# Design review: an antibody Fv against a Niveibacterium thioesterase

The site on this target sets a mixed chemical problem. Positive charges sit close to greasy patches, and an exposed strand edge offers backbone hydrogen bonds. A binder has to answer all three at once, with charge, nonpolar surface and polar groups each in the correct place. The target is a thioesterase, one of a family of enzymes that cleave thioester bonds, and the sequence used may be one domain of it.

Target: MSQAFSGEAAWLLDQVESALGALRAAVAPDCLRLGDAQIQIERSLPRGGDVEHHWTISESGRAGLRVAAYLAERNDPRPAVRISLTYVISDPLSGKPSLLDAERLARLNSLRA

Starting design, an antibody Fv with a heavy chain (HC) and a light chain (LC): VH: QVQLVQSGAELKKPGSSVKVSCKASGYTFTDKFMNWVKQAPGQGLEWIGRIDPDDGETHYNQDFKDKATLTVDKSTNTAYMELSSLRSEDTAVYYCARETYFGIEDWGQGTLVTVSS VL: DIQMTQSPSTLSASVGDRVTITCKASENVYNQLSWYQQKPGKAPKLLIYGANNLQTGVPSRFSGSGSGTDFTLTISSLQPDDFATYYCGQGLGETWTFGQGTKVEVK

Predicted starting complex, target first:
């Protein structure tokens, strides 16, 4: 992660990443390592305000996951920010990409449905 | 722009060996797996194995574990496949193919290996 | 190992036809399926990954569907550039396996 991230971009990314507990549980004991993030801001979100987040797994590969997310204000359900994240599933001890097995793909598949 | 450039065609005698090279450019060589795939004349695609260029770890198709040896040279961004004890059934085009985290994506141009008695 | 069976082996079609190619896995591969196009003398080219995701630069007339064991590649309106051999491939776990191929040829 670049230390050159603006305060707003870092905050938006943090909102989505903090909501990914079920995804992290599905890939356990491996970790999610962020490989790419794309943020499209259609309108501002209130600083420190109530922000709702919605996410889905848009793709699962051999060692990669893509997450499609959006953020909205509590009182306005229209997406204000759209975020696309690409994660590498990594072995926490070696740091190497970890290939998804059938068990973890089954857990991930239950999150897509 | 990702590019995989393989060494030229080889004509070999039965019982000999051959080493095919695959030079990668346009990405960080150690970040992605490199696969090797066989295509015999008029036939489909058969996966040989893969190598992690970061540490040299390999996984092979069981049918090729005594035939193929995969290595890398990180200093030249080059992957290698050596085929031993060549037989006529080893005549094929051999591809290197870069694997992203979502699957095999980029392919080299292929190297024809011909084994003739 | 997971075996991939394509059908048909050969398909004759005309420009403008809707073409459907199927791929069946011997075991559940979830959405872990890719489609490749290969023309004579050329390397394979990725068309579809993750069952239904179109690779960048691939025309929108190509689409993929299916999950689990049954998958389909569809060309909505065949173009002259689409006469080729098509392969499905899956890489669940440590290995890759490919279907035997489907040749789409001019009628």
């Amino acid at each position: 992660m670049s230390q050159a991230f603006s305060g707003e971009a870092a905050w938006l990314l943090d909102q989505v990443e903090s909501a990914l507990g079920a995804l992290r549980a599905a890939v356990a004991p491996d970790c999610l390592r962020l490989g790419d993030a794309q943020i499209q801001i259609e309108r501002s979100l209130p600083r420190g305000g109530d922000v709702e987040h919605h996410w889905t797994i848009s793709e699962s590969g051999r060692a990669g996951l893509r997450v499609a997310a959006y953020l909205a204000e509590r009182n306005d359900p229209r997406p204000a920010v759209r975020i696309s994240l690409t994660y590498v599933i990594s072995d926490p001890l070696s740091g190497k990409p970890s290939l998804l097995d059938a068990e973890r793909l089954a857990r991930l598949n239950s999150l897509r449905a | 722009q990702v590019q995989l450039v393989q060494s030229g065609a080889e004509l070999k005698k039965p019982g000999s060996s051959v080493k095919v090279s695959c030079k990668a450019s346009g990405y960080t060589f150690t970040d992605k797996f490199m696969n090797w795939v066989k295509q015999a004349p008029g036939q489909g695609l058969e996966w040989i194995g893969r190598i992690d260029p970061d540490d040299g770890e390999t996984h092979y198709n069981q049918d090729f574990k005594d035939k193929a040896t995969l290595t890398v040279d990180k200093s030249t961004n080059t992957a290698y496949m050596e085929l031993s004890s060549l037989r006529s059934e080893d005549t094929a085009v051999y591809y290197c193919a870069r694997e992203t985290y979502f699957g095999i994506e980029d392919w080299g141009q292929g190297t024809l290996v011909t084994v003739s008695s | 190992d997971i075996q991939m069976t394509q059908s048909p082996s050969t398909l004759s079609a005309s420009v403008g036809d809707r073409v459907t190619i199927t791929c069946k896995a011997s075991e559940n591969v979830y959405n872990q399926l890719s489609w490749y196009q290969q023309k004579p003398g050329k390397a394979p080219k990725l068309l579809i990954y993750g069952a239904n995701n179109l690779q960048t630069g691939v025309p929108s007339r190509f689409s993929g569907s299916g999950s689990g064991t049954d998958f389909t590649l569809t060309i909505s309106s065949l173009q002259p550039d689409d006469f080729a051999t098509y392969y499905c491939g899956q890489g669940l776990g440590e290995t890759w396996t490919f279907g035997q191929g489907t040749k789409v040829e001019v009628k």

Residues are numbered sequentially along each chain. Structures and outcomes alike were computed, not measured: each swap was judged by comparing the interfaces that a structure prediction model gave before and after it.

In the starting model, HC Asp52, Asp55 and Glu57 formed salt bridges with target Lys96, and HC Glu99 formed one with target Arg62. HC Arg50 sat near Arg62 despite their like charge. HC Tyr101 made backbone-to-backbone hydrogen bonds with target Arg62, Ala63 and Gly64, while HC Phe102 packed across the neighboring strands. On the light chain, Tyr30 lay against a target helix at Ala102, Leu105 and Ala106, and the side chain of Gln32 hydrogen-bonded to the backbone of residues 60 to 62.

1. The first trial combined G91Q/W96D, both in CDR-L3 of the LC. The design ranked better and became the current lead. LC residue 91 kept its backbone hydrogen bond to target Arg62. At LC 96, Trp had packed on Arg62, and Asp formed a salt bridge with it instead. The opposite charges may have helped, but the two swaps were not separated.

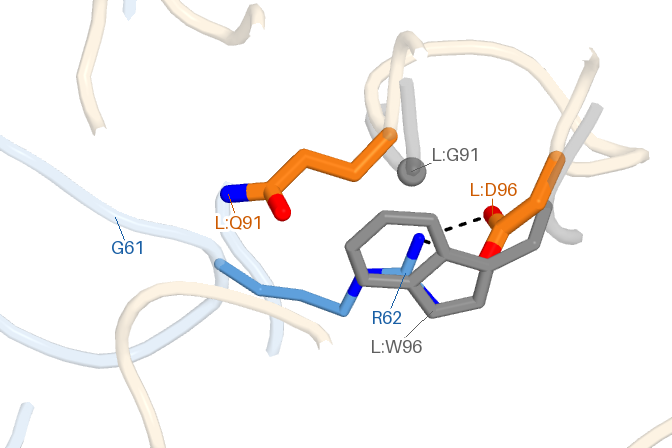
LC G91Q/W96D near target Gly61 and Arg62, with the old side chains in gray, the new ones in orange and the target's residues in blue. Only one of the repeated predictions is pictured each time, with dashes for its possible hydrogen bonds; the discussion ignores those that don't recur across predictions.

2. This trial paired HC Y101P, in CDR-H3, with LC Y30N, in CDR-L1. Predicted binding was reduced by a large margin, so the current lead stayed. HC Tyr101 had supplied the backbone hydrogen bonds to target residues 62 to 64 and packed on Ala63, Val88 and Pro97. LC Tyr30 had packed on Leu105, Ala106 and Asn109. Neither replacement was placed with confidence, so the model gives no reliable contacts to explain the drop or to divide it between the swaps.

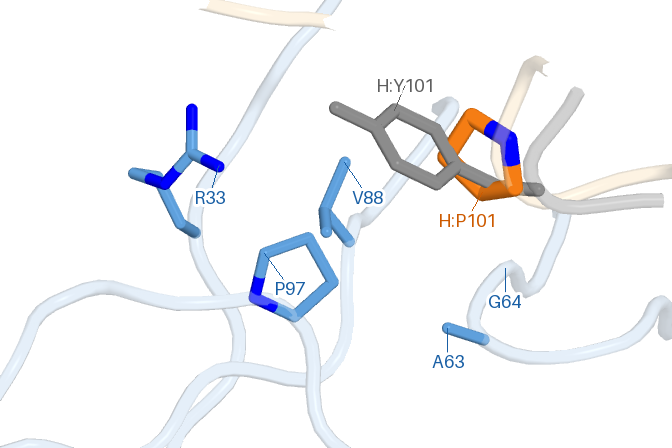
HC Y101P, with target Arg33, Ala63, Gly64, Val88 and Pro97 drawn.

3. The single swap here was LC Y30F, in CDR-L1. It ranked better and was carried forward as the current lead. Tyr30 had packed on target Leu105, Ala106 and Asn109; Phe30 held those contacts and added Ala102. A likely reason is that a fully nonpolar ring suits this mostly nonpolar helix face better than one carrying a hydroxyl.

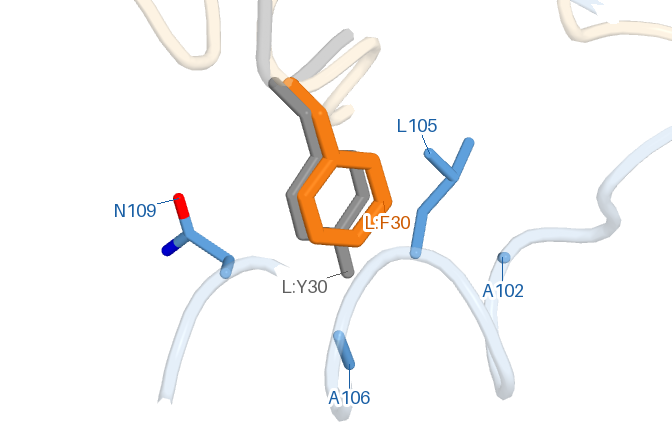
LC Y30F beside target Ala102, Leu105, Ala106 and Asn109.

4. HC I104S, in CDR-H3, was tried together with LC T95S, in CDR-L3. Predicted binding was improved, and the pair joined the current lead. Neither position had a steady contact with the target before or after. Elsewhere a few contacts even disappeared: HC Phe102 no longer packed on Gly61, LC Phe30 left Asn109, and the LC Gln32 side chain lost its hydrogen bond to the backbone of Ser60. The contacts therefore do not explain the gain, and neither swap can be credited alone.

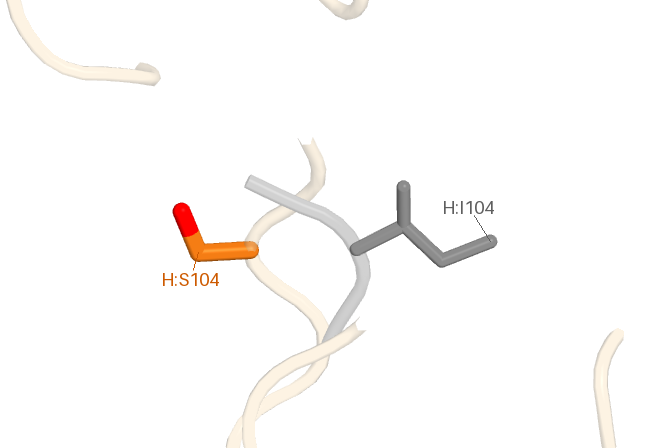
HC I104S, where no target residue is close enough to be drawn.

5. HC F33Y, in CDR-H1, came with LC N53I, in CDR-L2. Predicted binding was essentially unchanged, and the current lead was kept. HC residue 33 packed on target Leu99 as either Phe or Tyr. LC Asn53 had only grazed Glu59, whereas Ile53 packed on it, and LC Leu92 picked up Leu105. These added contacts brought no visible benefit, though opposing effects from the two swaps could have canceled.

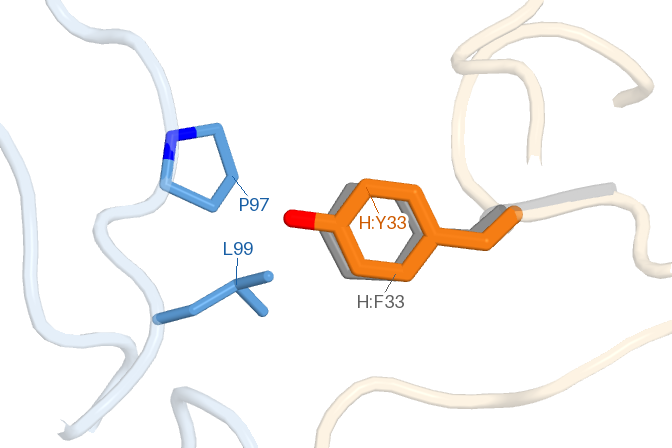
HC F33Y, with target Pro97 and Leu99 drawn.

6. HC Y101P returned, this time with LC F30Y, which restored the starting residue at LC 30. The combination ranked worse and was not carried forward. Here Pro101 was placed confidently and kept the backbone hydrogen bonds to target Arg62, Ala63 and Gly64, along with packing on Ala63 and Val88, but it lost Pro97. LC Tyr30 kept the helix contacts and regained Asn109. The smaller Pro side chain may cover the target less well than Tyr, yet the change at LC 30 could also have contributed.

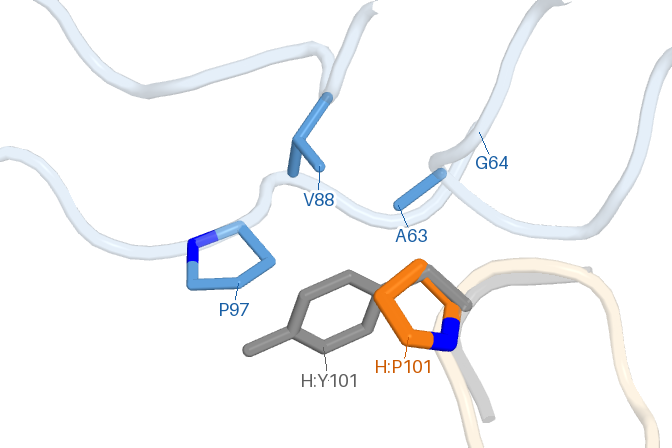
HC Y101P, with target Ala63, Gly64, Val88 and Pro97 drawn.

7. LC N53I, in CDR-L2, was tested by itself. Its rank was about the same as that of the current lead, which remained in place. Asn53 had scarcely met target Glu59; Ile53 packed on it, and HC Asp55 also packed on Lys96. A nonpolar side chain has little to offer an acidic one, which may be why the extra contact did not count for more.

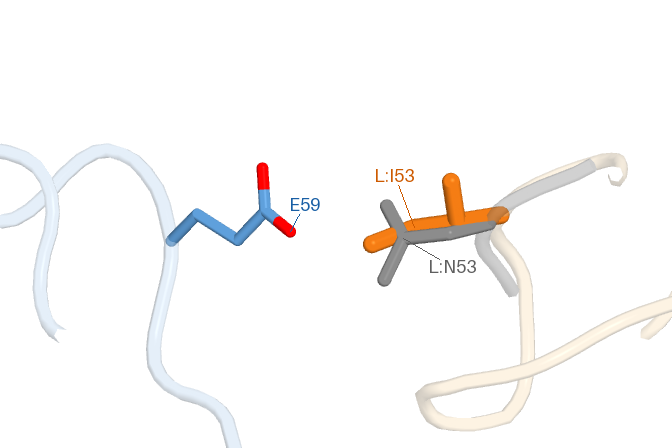
LC N53I beside target Glu59.

8. Two LC swaps were joined: F30G in CDR-L1 and Q91A in CDR-L3. Predicted binding was far lower, and the current lead stood. Phe30 had packed on target Ala102, Leu105 and Ala106, while Gly30 made only marginal contact with Leu105 and Asn109. At LC 91, Ala kept the backbone hydrogen bond to Arg62 but not the packing that Gln had provided. Loss of nonpolar surface against the helix probably mattered, although the share due to Q91A is unknown.

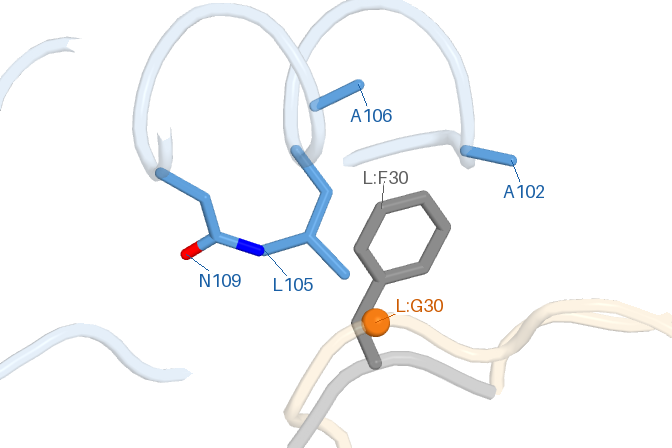
LC F30G beside target Ala102, Leu105, Ala106 and Asn109.

9. HC Y101H, in CDR-H3, was combined with LC N31Y, in CDR-L1. The design ranked worse, leaving the current lead as it was. His101 kept the backbone hydrogen bonds and the packing on target Val88 and Pro97, but lost Ala63. LC Asn31 had hydrogen-bonded through its side chain to the backbone of Ser60; Tyr31 gave that up and packed on Ser60, Gly61, Leu105 and Arg112. The more polar His ring may suit the nonpolar neighbors of HC 101 less well, but the swaps were not tested apart.

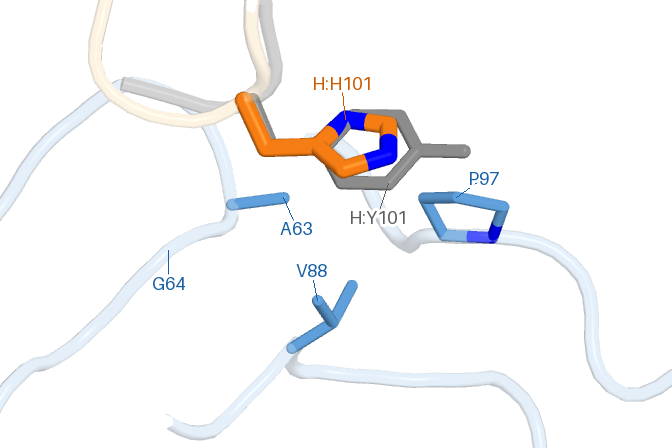
HC Y101H, with target Ala63, Gly64, Val88 and Pro97 drawn.

10. LC N52D, in CDR-L2, was a lone swap. Predicted binding was unchanged within what the comparison could resolve, and the current lead was retained. Neither Asn52 nor Asp52 held a steady contact with the target, which fits the flat result: the added negative charge had no close partner there.

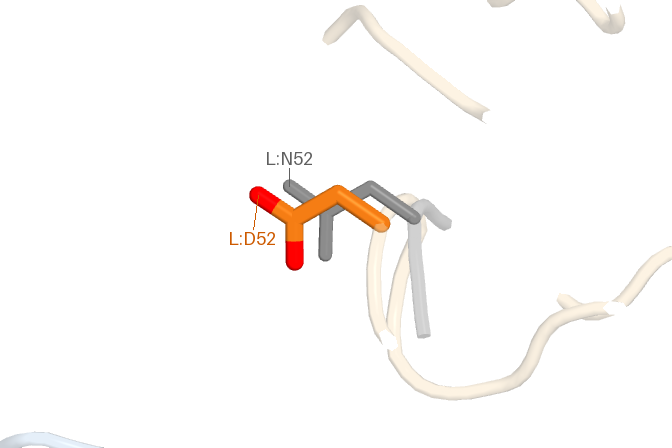
LC N52D, where no target residue is close enough to be drawn.

11. HC F33L, in CDR-H1, was paired with LC L33F, in CDR-L1. Predicted binding was improved, and the design became the current lead. HC Phe33 had packed on target Leu99, which Leu33 hardly reached; HC Tyr101 packed on Leu99 instead and released Val88. LC residue 33 had no steady target contact in either form. The salt bridge between LC Asp96 and Arg62 was also lost. This mixed exchange does not account for the improvement, and the credit cannot be divided.

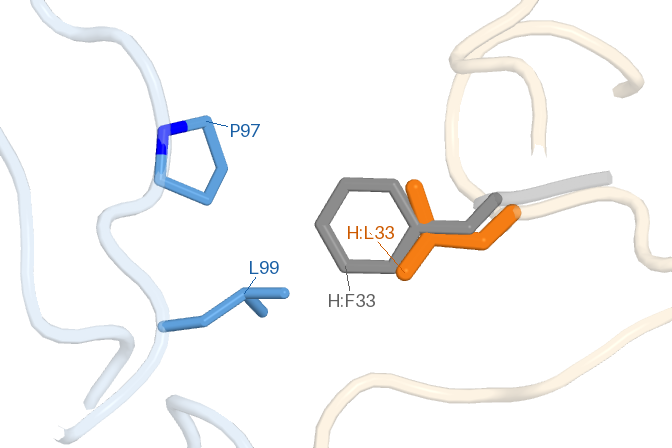
HC F33L, with target Pro97 and Leu99 drawn.

12. LC F30I, in CDR-L1, was joined to LC Q91F, in CDR-L3. The pair ranked worse, and the current lead was unchanged. Ile30 kept the contacts with target Ala102, Leu105 and Ala106 and added Asn109. Phe91 retained the backbone hydrogen bond to Arg62 but no longer packed on it, and the LC Gln32 side chain lost its hydrogen bond to the backbone of Gly61. That lost polar contact may have weighed against the design; which swap caused it is unclear.

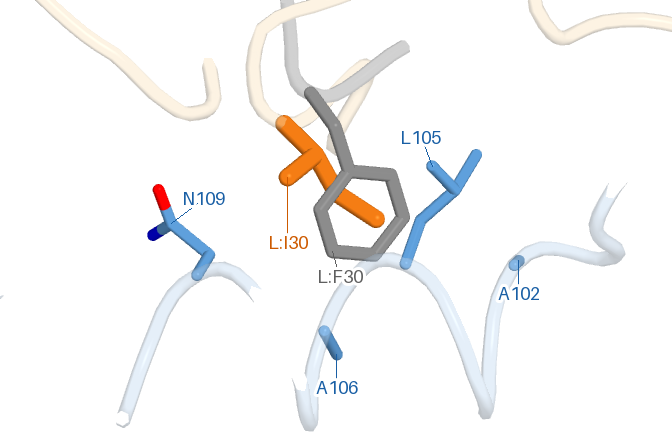
LC F30I beside target Ala102, Leu105, Ala106 and Asn109.

13. HC F102L, in CDR-H3, was made alone. It ranked about the same, so the current lead was kept. Phe102 had packed on target Glu59, Gly64, Leu65, Arg66 and Thr86, and Leu102 held all of these except Thr86. Nearby, LC Gln32 exchanged its hydrogen bond to the backbone of Gly61 for packing on that residue. Both side chains are nonpolar and fairly large, which probably explains why one could stand in for the other.

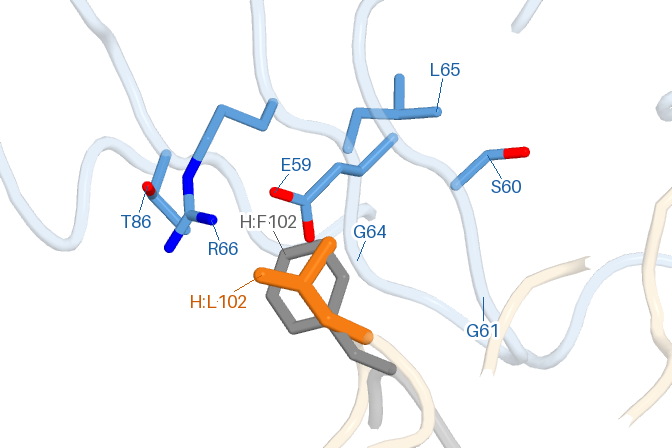
HC F102L, with target Glu59, Ser60, Gly61, Gly64, Leu65, Arg66 and Thr86 drawn.

14. HC F102D put a different residue at the same CDR-H3 position, again alone. Predicted binding was reduced, and the current lead remained. The packing of Phe102 on target Glu59, Gly64, Leu65, Arg66 and Thr86 was gone, and Asp102 only skimmed Gly61 and Arg62. A small, charged side chain probably cannot replace the nonpolar surface that Phe supplied.

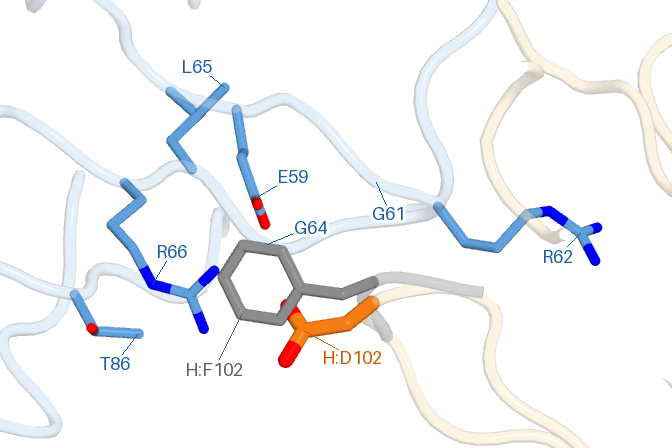
HC F102D, with target Glu59, Gly61, Arg62, Gly64, Leu65, Arg66 and Thr86 drawn.

15. LC Q32Y, in CDR-L1, was combined with LC Y49R, in the framework. The design ranked far worse, and the current lead was not replaced. Gln32 had hydrogen-bonded through its side chain to the backbone of target Gly61 and packed on Leu105, while Tyr49 had made only slight contact with Glu59. Neither new residue was placed with confidence, so the cause cannot be read from contacts or assigned to one swap.

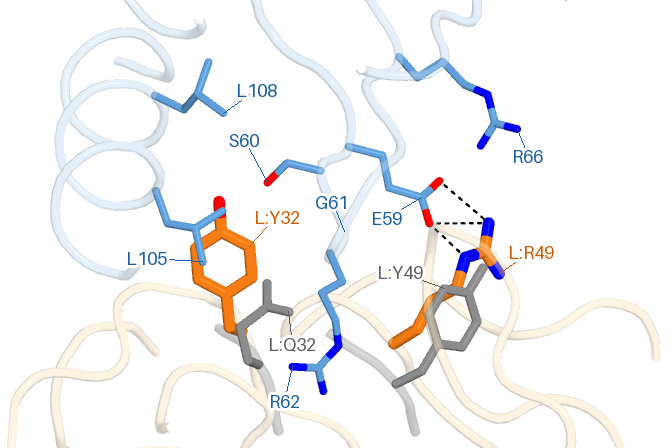
LC Q32Y/Y49R, with target Glu59, Ser60, Gly61, Arg62, Arg66, Leu105 and Leu108 drawn.

The best design overall was the one from trial 11. It carries HC F33L/I104S and LC Y30F/L33F/G91Q/T95S/W96D, and it ranked far better than the starting design, with moderate confidence in its predicted interface.

Best design: VH: QVQLVQSGAELKKPGSSVKVSCKASGYTFTDKLMNWVKQAPGQGLEWIGRIDPDDGETHYNQDFKDKATLTVDKSTNTAYMELSSLRSEDTAVYYCARETYFGSEDWGQGTLVTVSS VL: DIQMTQSPSTLSASVGDRVTITCKASENVFNQFSWYQQKPGKAPKLLIYGANNLQTGVPSRFSGSGSGTDFTLTISSLQPDDFATYYCGQQLGESDTFGQGTKVEVK

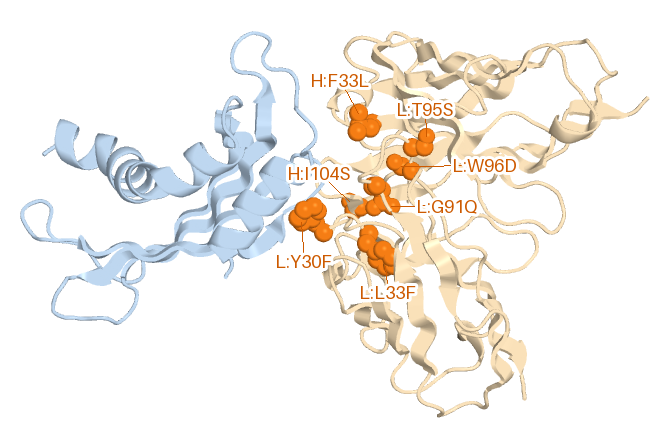
The whole final complex, with the target in pale blue, the binder in pale orange and the side chains that differ from the start shown as orange spheres.

What this target wants from a binder, as far as the predictions go, is nonpolar surface in two places and polar or charged groups around them. The clearest lesson is at HC 102, where single swaps favor a sizable nonpolar side chain, Phe or Leu, over Asp. At LC 30 they favor Phe over Tyr against the helix at Ala102, Leu105 and Ala106. Asn, Gly and Ile there all came with losses, but always alongside another swap. HC 101 appears best left as Tyr, since designs with Pro or His ranked worse, again never in isolation.

Around these, the predictions favor keeping LC Asn31 and Gln32, whose side chains hydrogen-bond to the target's backbone at Ser60 and Gly61, and Gln at LC 91, which packs on Arg62. The evidence for all three comes from paired swaps. The acidic residues HC Asp52, Asp55 and Glu57, facing Lys96, and HC Glu99, facing Arg62, make sense by charge and persisted in the best model, but none was varied. LC 52 and LC 53 look tolerant and offer little leverage. The gains that came with HC I104S/LC T95S and HC F33L/LC L33F remain unexplained by contacts, so testing each of those swaps alone would teach the most.